# Changing a minibinder against a YqcC family protein

The target was a YqcC family protein from Paraglaciecola.

Target sequence: MPCRYKEVEVLLKKLEKQMTLALLWSDAPPSDVDLNSQAPFACDKIPFEHWLQFIFIPKMTMVVNSRNSLPQNLLLMPMAEQSFLGRSHLSKVLLVIAEIDRWFECFSRESRV

Starting binder sequence: MSEFEKLRKLAEKKAKEIVKKGKPKEGEFTVNLDGKEYKFRYAVLEKLKGKMLVYPSDYSSNNDFFAIIVPIQ

The predicted pose of the binder on its target:
């Protein structure tokens, strides 16, 4: 696996781990209707943590496994900060999200595919 | 400053102008960066009390994961 895809895989596993430790990881997926939201981050239908677990992580895992083009325009922190406002126990989850944002900013600056 | 950062800043500036003109509900706007036009949608969502969400008009069909959140007042 190329270094870039391995690095993204590590970040996705870190995100899952911290979400699990913070009790954000759910056994109950949202309905198909809610998962098909056309709003960014499905913010009109599901909590941000469910979007991370049931949409973002699976989609990015598929990109990594298929060696498809990685996103050029990714920024999660504004929605994460808004969604986690007042929930200080989620600070380690926010740290991983910041790592993801930084990784993709560097990736975007280096090249566009 | 990356092209993505420049684009976000242009969209945020336009969104703040829309907020200053009155109580926004929903709509669209464009920004131009380096001769290329980018279309954005905005909406005030009840779930995001007191804030306006701004996102690419092609969000659902592109490979992007971002939005801008602008306070209304």
């Amino acid at each position: 696996m190329p270094c870039r895809y391995k690095e993204v895989e590590v970040l996705l596993k870190k995100l899952e781990k911290q979400m699990t430790l913070a009790l954000l990881w759910s056994d109950a997926p949202p309905s198909d209707v809610d998962l098909n939201s056309q709003a960014p981050f499905a913010c009109d239908k599901i909590p941000f943590e469910h979007w991370l677990q049931f949409i973002f992580i699976p989609k990015m895992t598929m990109v990594v496994n298929s060696r498809n083009s990685l996103p050029q325009n990714l920024l999660l922190m504004p929605m994460a900060e808004q969604s986690f406002l007042g929930r200080s126990h989620l600070s380690k989850v926010l740290l991983v999200i910041a790592e993801i944002d930084r990784w993709f900013e560097c990736f975007s600056r280096e090249s566009r595919v | 400053m990356s092209e993505f950062e420049k684009l976000r800043k242009l969209a945020e500036k336009k969104a703040k102008e829309i907020v200053k003109k009155g109580k926004p509900k929903e709509g669209e706007f464009t920004v131009n960066l380096d001769g290329k036009e980018y279309k954005f949608r905005y909406a005030v969502l009840e779930k995001l009390k007191g804030k306006m969400l701004v996102y690419p008009s092609d969000y659902s069909s592109n490979n992007d994961f971002f939005a801008i959140i602008v306070p209304i007042q």

All structures and binding effects described here were predicted by computer, and none was measured.

Step 1. The starting design, as the first baseline, received Arg8Lys and Leu53Met. Arg8, in the binder's first helix, rested against target Leu75, and Leu53, in its third strand, against target Pro40. The predicted effect was strongly negative. Lys8 only grazed Leu75, while Met53 kept Pro40 and reached target Met79. The binder shifted, losing contacts with target Ala39, Ile46 and Gln82, so one or both original side chains may have helped to seat it.

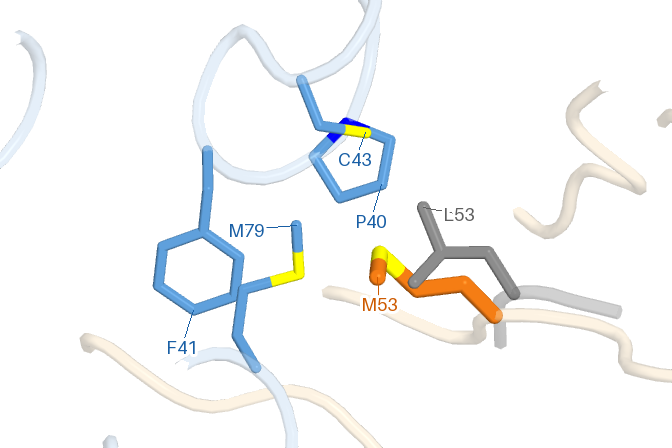
Leu53Met near target Pro40 and Met79, with the old side chain in gray, the new one in orange and target residues in blue. These views use one predicted model apiece and draw its polar contacts as dashes; some don't hold up in repeat predictions, and the text doesn't count them.

Step 2. Phe4Asn, Tyr59Ile and Phe65Trp came together. In the first helix, Phe4 lay across target Asn73, Leu74 and Leu75. Loop residue Tyr59 touched target Ala39 and Pro40 and hydrogen-bonded to the Phe41 backbone. Phe65, also in a loop, sat among target Trp51, Phe56, Lys59, Pro71 and Leu74, its backbone paired with those of Asn73 and Leu75. This variant was predicted to bind far worse. Asn4 hydrogen-bonded to target Gln72 and Ser108, Ile59 made no lasting contact, and Trp65 gained target Met60 but lost Trp51 and the Asn73 bond. The new polar contacts probably could not repay the lost aromatic packing.

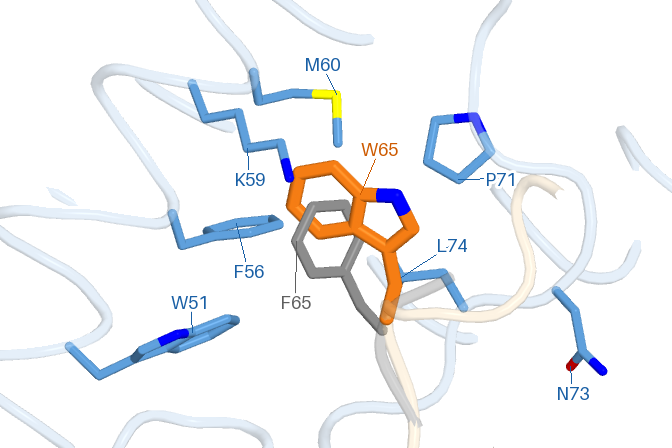
Phe65Trp among target Trp51, Phe56, Lys59, Met60 and Leu74.

Step 3. Phe4Ile replaced the ring lying on target Asn73 to Leu75, and Leu53Pro altered the strand residue touching target Pro40. Predicted binding was much worse, and the binder could not be placed reliably. Proline lacks a backbone amide hydrogen and may have disrupted the strand, though losing the ring could also have mattered.

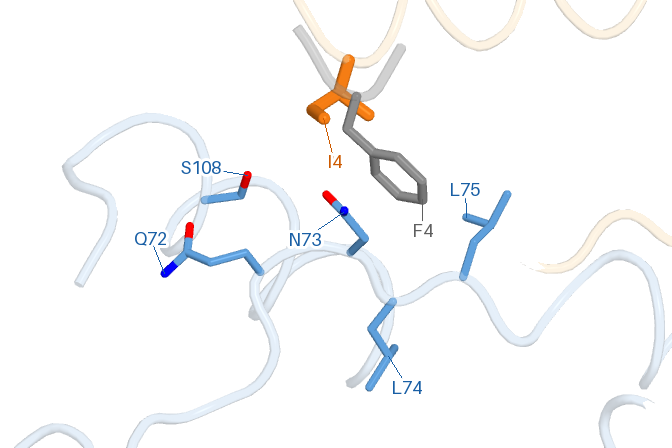
Phe4Ile beside target Asn73, Leu74 and Leu75, with the variant overlaid on the baseline pose.

Step 4. A single change, Ser60Gly, removed a loop side chain that hydrogen-bonded to target Gln38. The predicted effect was positive, and this design became the baseline. Gly60 had no persistent target contact and binder Tyr59 let go of target Ala39, but binder Asp64 gained hydrogen bonds to the backbone of target Gln72 and Asn73. Glycine allows unusual backbone angles, which may have let the loop settle more comfortably.

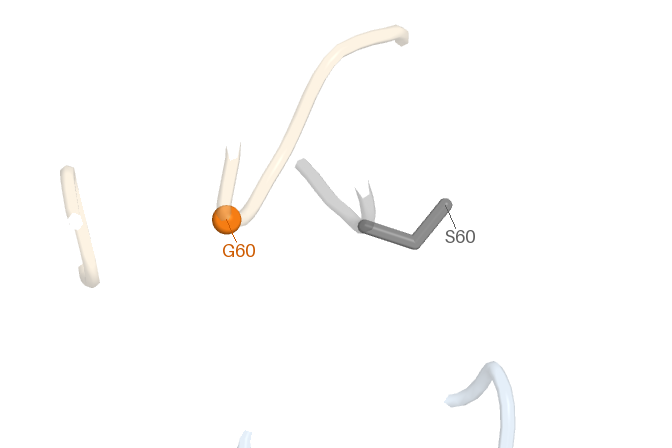
Ser60Gly, with the old binder overlaid on the new pose and no target residue near enough to draw.

Step 5. Next came Phe4Glu, Lys47Ile and Tyr55Phe. Phe4 covered target Asn73 to Leu75, loop residue Lys47 hydrogen-bonded to the backbone of target Cys43, and Tyr55, in the third strand, leaned on target Pro40. Together they had a large negative predicted effect, and no dependable arrangement of the complex emerged. Putting a charge against the target's leucines was a plausible cause, but the other changes could not be excluded.

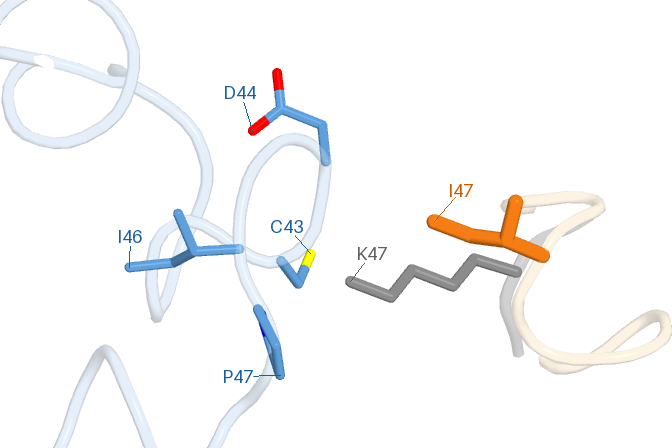
Lys47Ile near target Cys43, Asp44 and Ile46, with the variant superimposed on the baseline pose.

Step 6. Phe4Glu was combined with Asp64Lys and Phe65Tyr. Phe4 touched target Asn73 to Leu75, Asp64 hydrogen-bonded to target Gln72 and Asn73, and Phe65 nestled among target Phe41, Trp51, Phe56, Lys59 and Leu74. The design was predicted to bind far worse, and its placement was uncertain. All three changes bore on the same target loop, and new charges or a hydroxyl may have been costly to bury there.

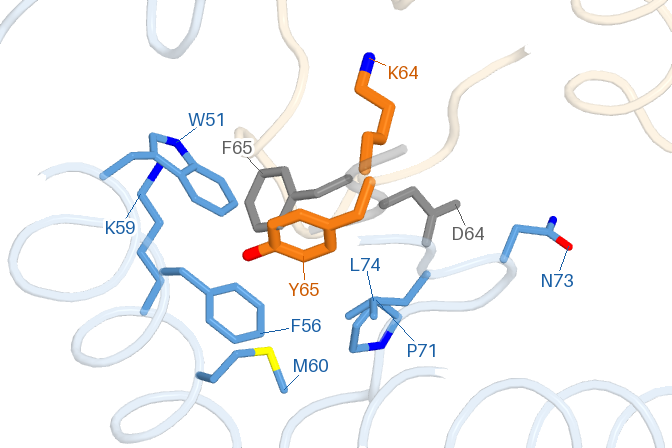
Phe65Tyr and Asp64Lys with target Trp51, Phe56, Lys59 and Asn73.

Step 7. Asn62Trp and Phe65Ser altered one binder loop, where Asn62 brushed target Pro71 and Phe65 occupied the pocket around target Trp51 and Phe56. The predicted effect was sharply negative. Trp62 lay against target Lys59, Met60 and Pro71, while Ser65 retained only target Leu74 and the backbone bond to Leu75. Binder Asp64 also lost its bonds to the target backbone. A large ring nearby apparently could not substitute for one inside the pocket.

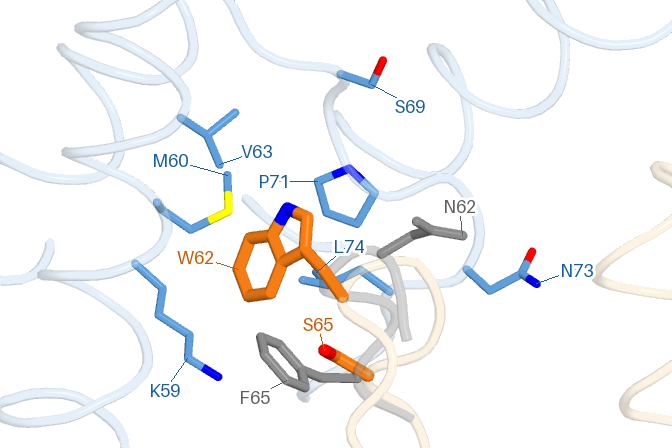
Phe65Ser and Asn62Trp near target Lys59, Met60, Pro71 and Leu74.

Step 8. Glu3Asp shortened a helix residue that skimmed target Arg112, and Phe66Met replaced a loop residue resting on target Asn73 and Leu75. The pair was predicted to bind much worse. Asp3 remained at the fringe of Arg112, Met66 held only Leu75, and binder Leu48 parted from target Gln82. A flat ring may cover this surface better than flexible methionine, although aspartate could also have weakened the helix.

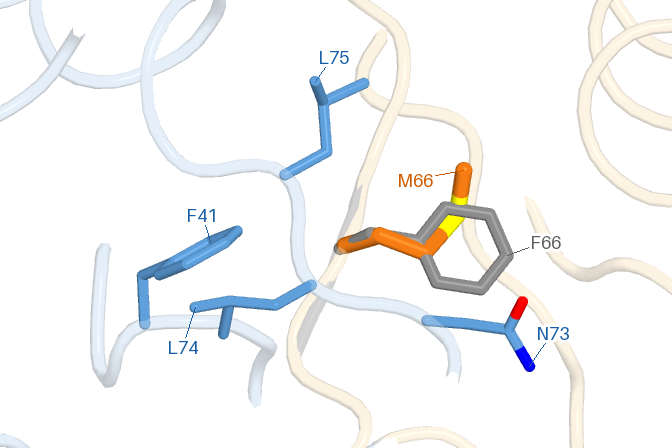
Phe66Met beside target Phe41, Asn73 and Leu75.

Step 9. Lys47Arg and Tyr59Phe were tried together. Lys47 hydrogen-bonded to the backbone of target Cys43, while Tyr59 lay on target Pro40 and Phe41 and bonded to the latter's backbone. Predicted to bind better, the variant became the baseline. Arg47 preserved the Cys43 bond, and Phe59 kept the ring contacts without the hydrogen bond. Elsewhere, binder Ser2 gained a bond to target Glu105, and binder Ala67 left target Phe41. The tyrosine hydroxyl seemed dispensable, but the contacts did not clearly explain the gain.

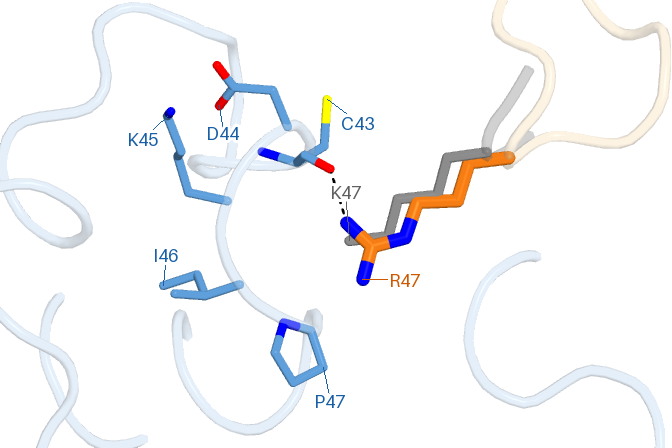
Lys47Arg alongside target Cys43, Asp44, Lys45 and Ile46.

Step 10. The changes were Phe4Asn, Tyr55Met and Asp64Tyr. Phe4 contacted target Asn73 to Leu75, Tyr55 met target Pro40, and Asp64 bonded to the backbone of target Gln72 and Asn73. The predicted effect was heavily negative. With no trustworthy model of the complex, new contacts could not be assigned; disturbing both target loops at once may have left too little to orient the binder.

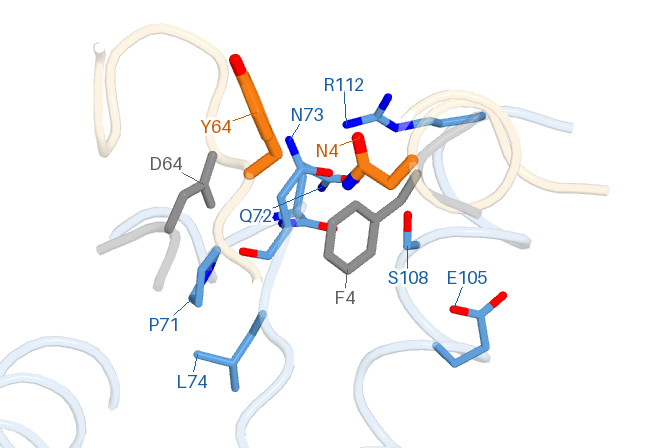
Phe4Asn and Asp64Tyr near target Gln72, Asn73 and Leu74, with the variant overlaid on the baseline pose.

Step 11. Phe4Val was joined by Leu45Phe and Lys51Asn. Phe4 spanned target Asn73 to Leu75, loop residue Leu45 just reached target Cys43, and Lys51, in the third strand, touched and hydrogen-bonded to target Gln82. This combination was predicted to bind far worse, with no well-defined binding position. The shorter valine and asparagine may have fallen short of their partners, but no change was tested alone.

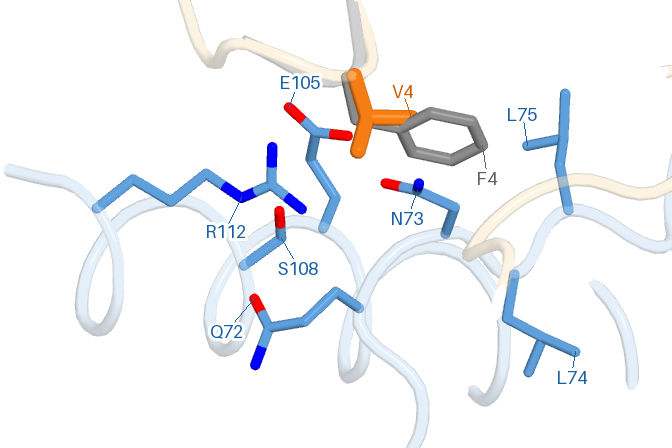
Phe4Val beside target Asn73, Leu74 and Leu75, with the variant superimposed on the baseline pose.

Step 12. Arg8Gly, Asn63Met and Asp64Leu followed. Arg8 lay against target Leu75 and formed a salt bridge with Glu105, loop residue Asn63 touched target Pro71, and Asp64 bonded to the backbone of target Gln72 and Asn73. The predicted effect was strongly negative, leaving the binder's position unresolved. Glycine tends to loosen helices and a leucine side chain cannot form hydrogen bonds, so either could have contributed.

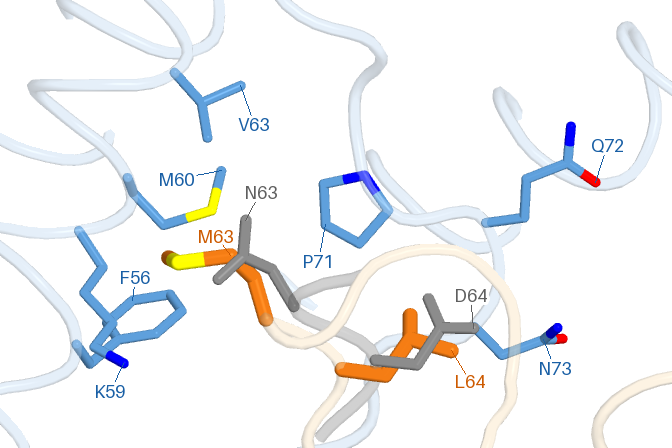
Asn63Met and Asp64Leu near target Pro71, Gln72 and Asn73.

Step 13. Tyr55Met alone replaced the strand residue leaning on target Pro40. That was enough to make predicted binding far worse. Met55 contacted target Cys43 instead, and the binder shifted, gaining contacts with target Asp44 and Trp51 while binder Leu53 lost Pro40 and binder Asp64 lost its bond to target Gln72. The rigid ring probably helped hold the binder in register over the proline.

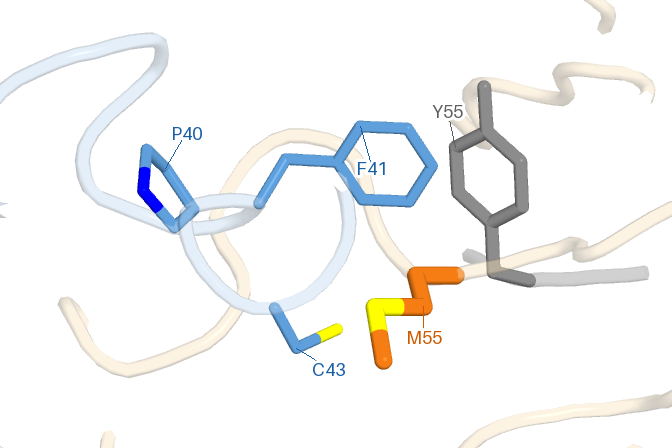
Tyr55Met with target Pro40, Phe41 and Cys43.

Step 14. Leu45Tyr, Lys49Pro and Ile72Lys all fell in binder loops. Leu45 grazed target Cys43, while the other two had no consistent target contact. The predicted effect was positive, and all three entered the baseline. Tyr45 spread over target Ala39, Pro40, Cys43 and Asp44, and binder Arg47 bonded to the backbone of target Lys45, though hydrogen bonds to target Gln82 and Glu105 disappeared. Pro49 and Lys72 made no lasting contacts. The tyrosine's broader packing was the most visible explanation, but proline might also have helped by stiffening the loop.

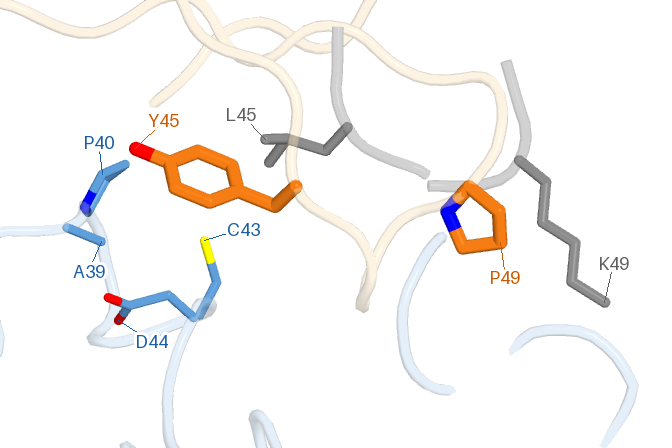
Leu45Tyr and Lys49Pro with target Ala39, Pro40, Cys43 and Asp44.

Step 15. Arg47His was paired with Phe59Leu. Arg47 lay along target Asp44 and Ile46 and bonded to the Lys45 backbone, while Phe59 covered target Pro40 and Phe41. The result was predicted to bind much worse. His47 touched target Cys43, Asp44 and Ile46 without that hydrogen bond, and Leu59 kept only Pro40. Shorter reach at binder position 47, the missing ring at 59, or both probably outweighed small gains elsewhere.

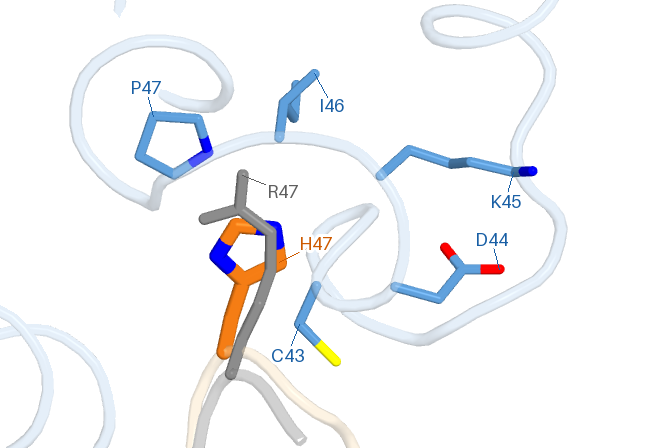
Arg47His beside target Cys43, Asp44, Lys45 and Ile46.

Step 16. Leu48Phe enlarged a loop residue touching target Met79 and Gln82, and Phe59Tyr returned a hydroxyl to the ring on target Pro40 and Phe41. The predicted effect was roughly neutral, so the baseline stood. Phe48 added target Cys43 and Tyr59 regained its bond to the Phe41 backbone, while binder Lys51 lost Gln82. Gains and losses may simply have cancelled.

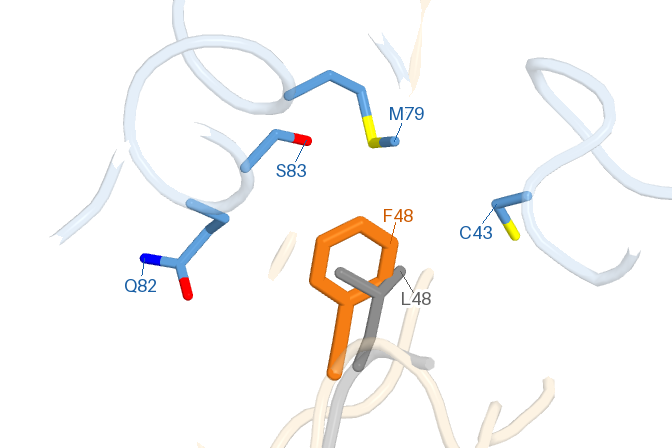
Leu48Phe near target Cys43, Met79 and Gln82.

The best design came from step 14 and carried Leu45Tyr, Lys47Arg, Lys49Pro, Tyr59Phe, Ser60Gly and Ile72Lys. It was predicted to bind far better than the start, with a confidently modelled interface.

Final binder sequence: MSEFEKLRKLAEKKAKEIVKKGKPKEGEFTVNLDGKEYKFRYAVYERLPGKMLVYPSDFGSNNDFFAIIVPKQ

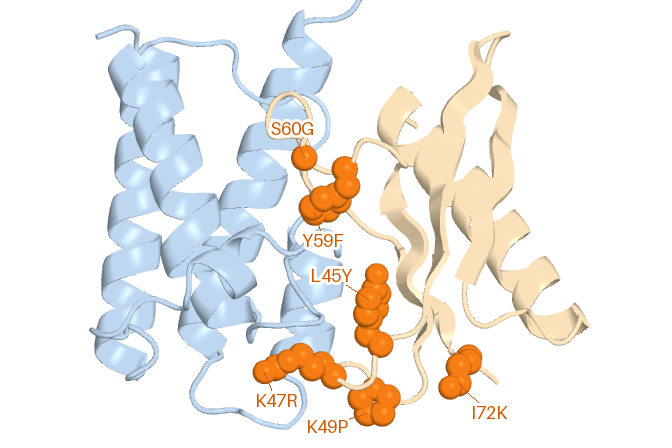
The final complex, with the target in pale blue, the binder in pale orange and side chains that differ from the start as orange spheres.

The predictions favored aromatic side chains against two target loops. At the target's Pro71 to Leu75 loop, binder Phe4 and Phe66 covered the surface, Asp64 supplied hydrogen bonds to the backbone, and Phe65 paired with that backbone while filling the adjoining pocket lined by target Trp51 and Phe56. Around target Pro40, the preferred binder had tyrosine at 45 and 55, an aromatic ring at 59 and a long hydrogen-bond donor at 47. Hydrophobic binder residues 48 and 69 covered target Met79 and Gln82, and glycine was favored over serine at binder position 60.

The predictions argued against trading the binder's rings at 4, 55, 59, 65 and 66 for aliphatic or polar side chains, enlarging Phe65, or replacing Arg8 or Asp64. Only the preferences at 55 and 60 rested on single changes; the others were inferred from combinations and contacts. Overall, the modelled target favored a binder that kept its rings seated on both loops, with polar side chains positioned to reach the exposed backbone.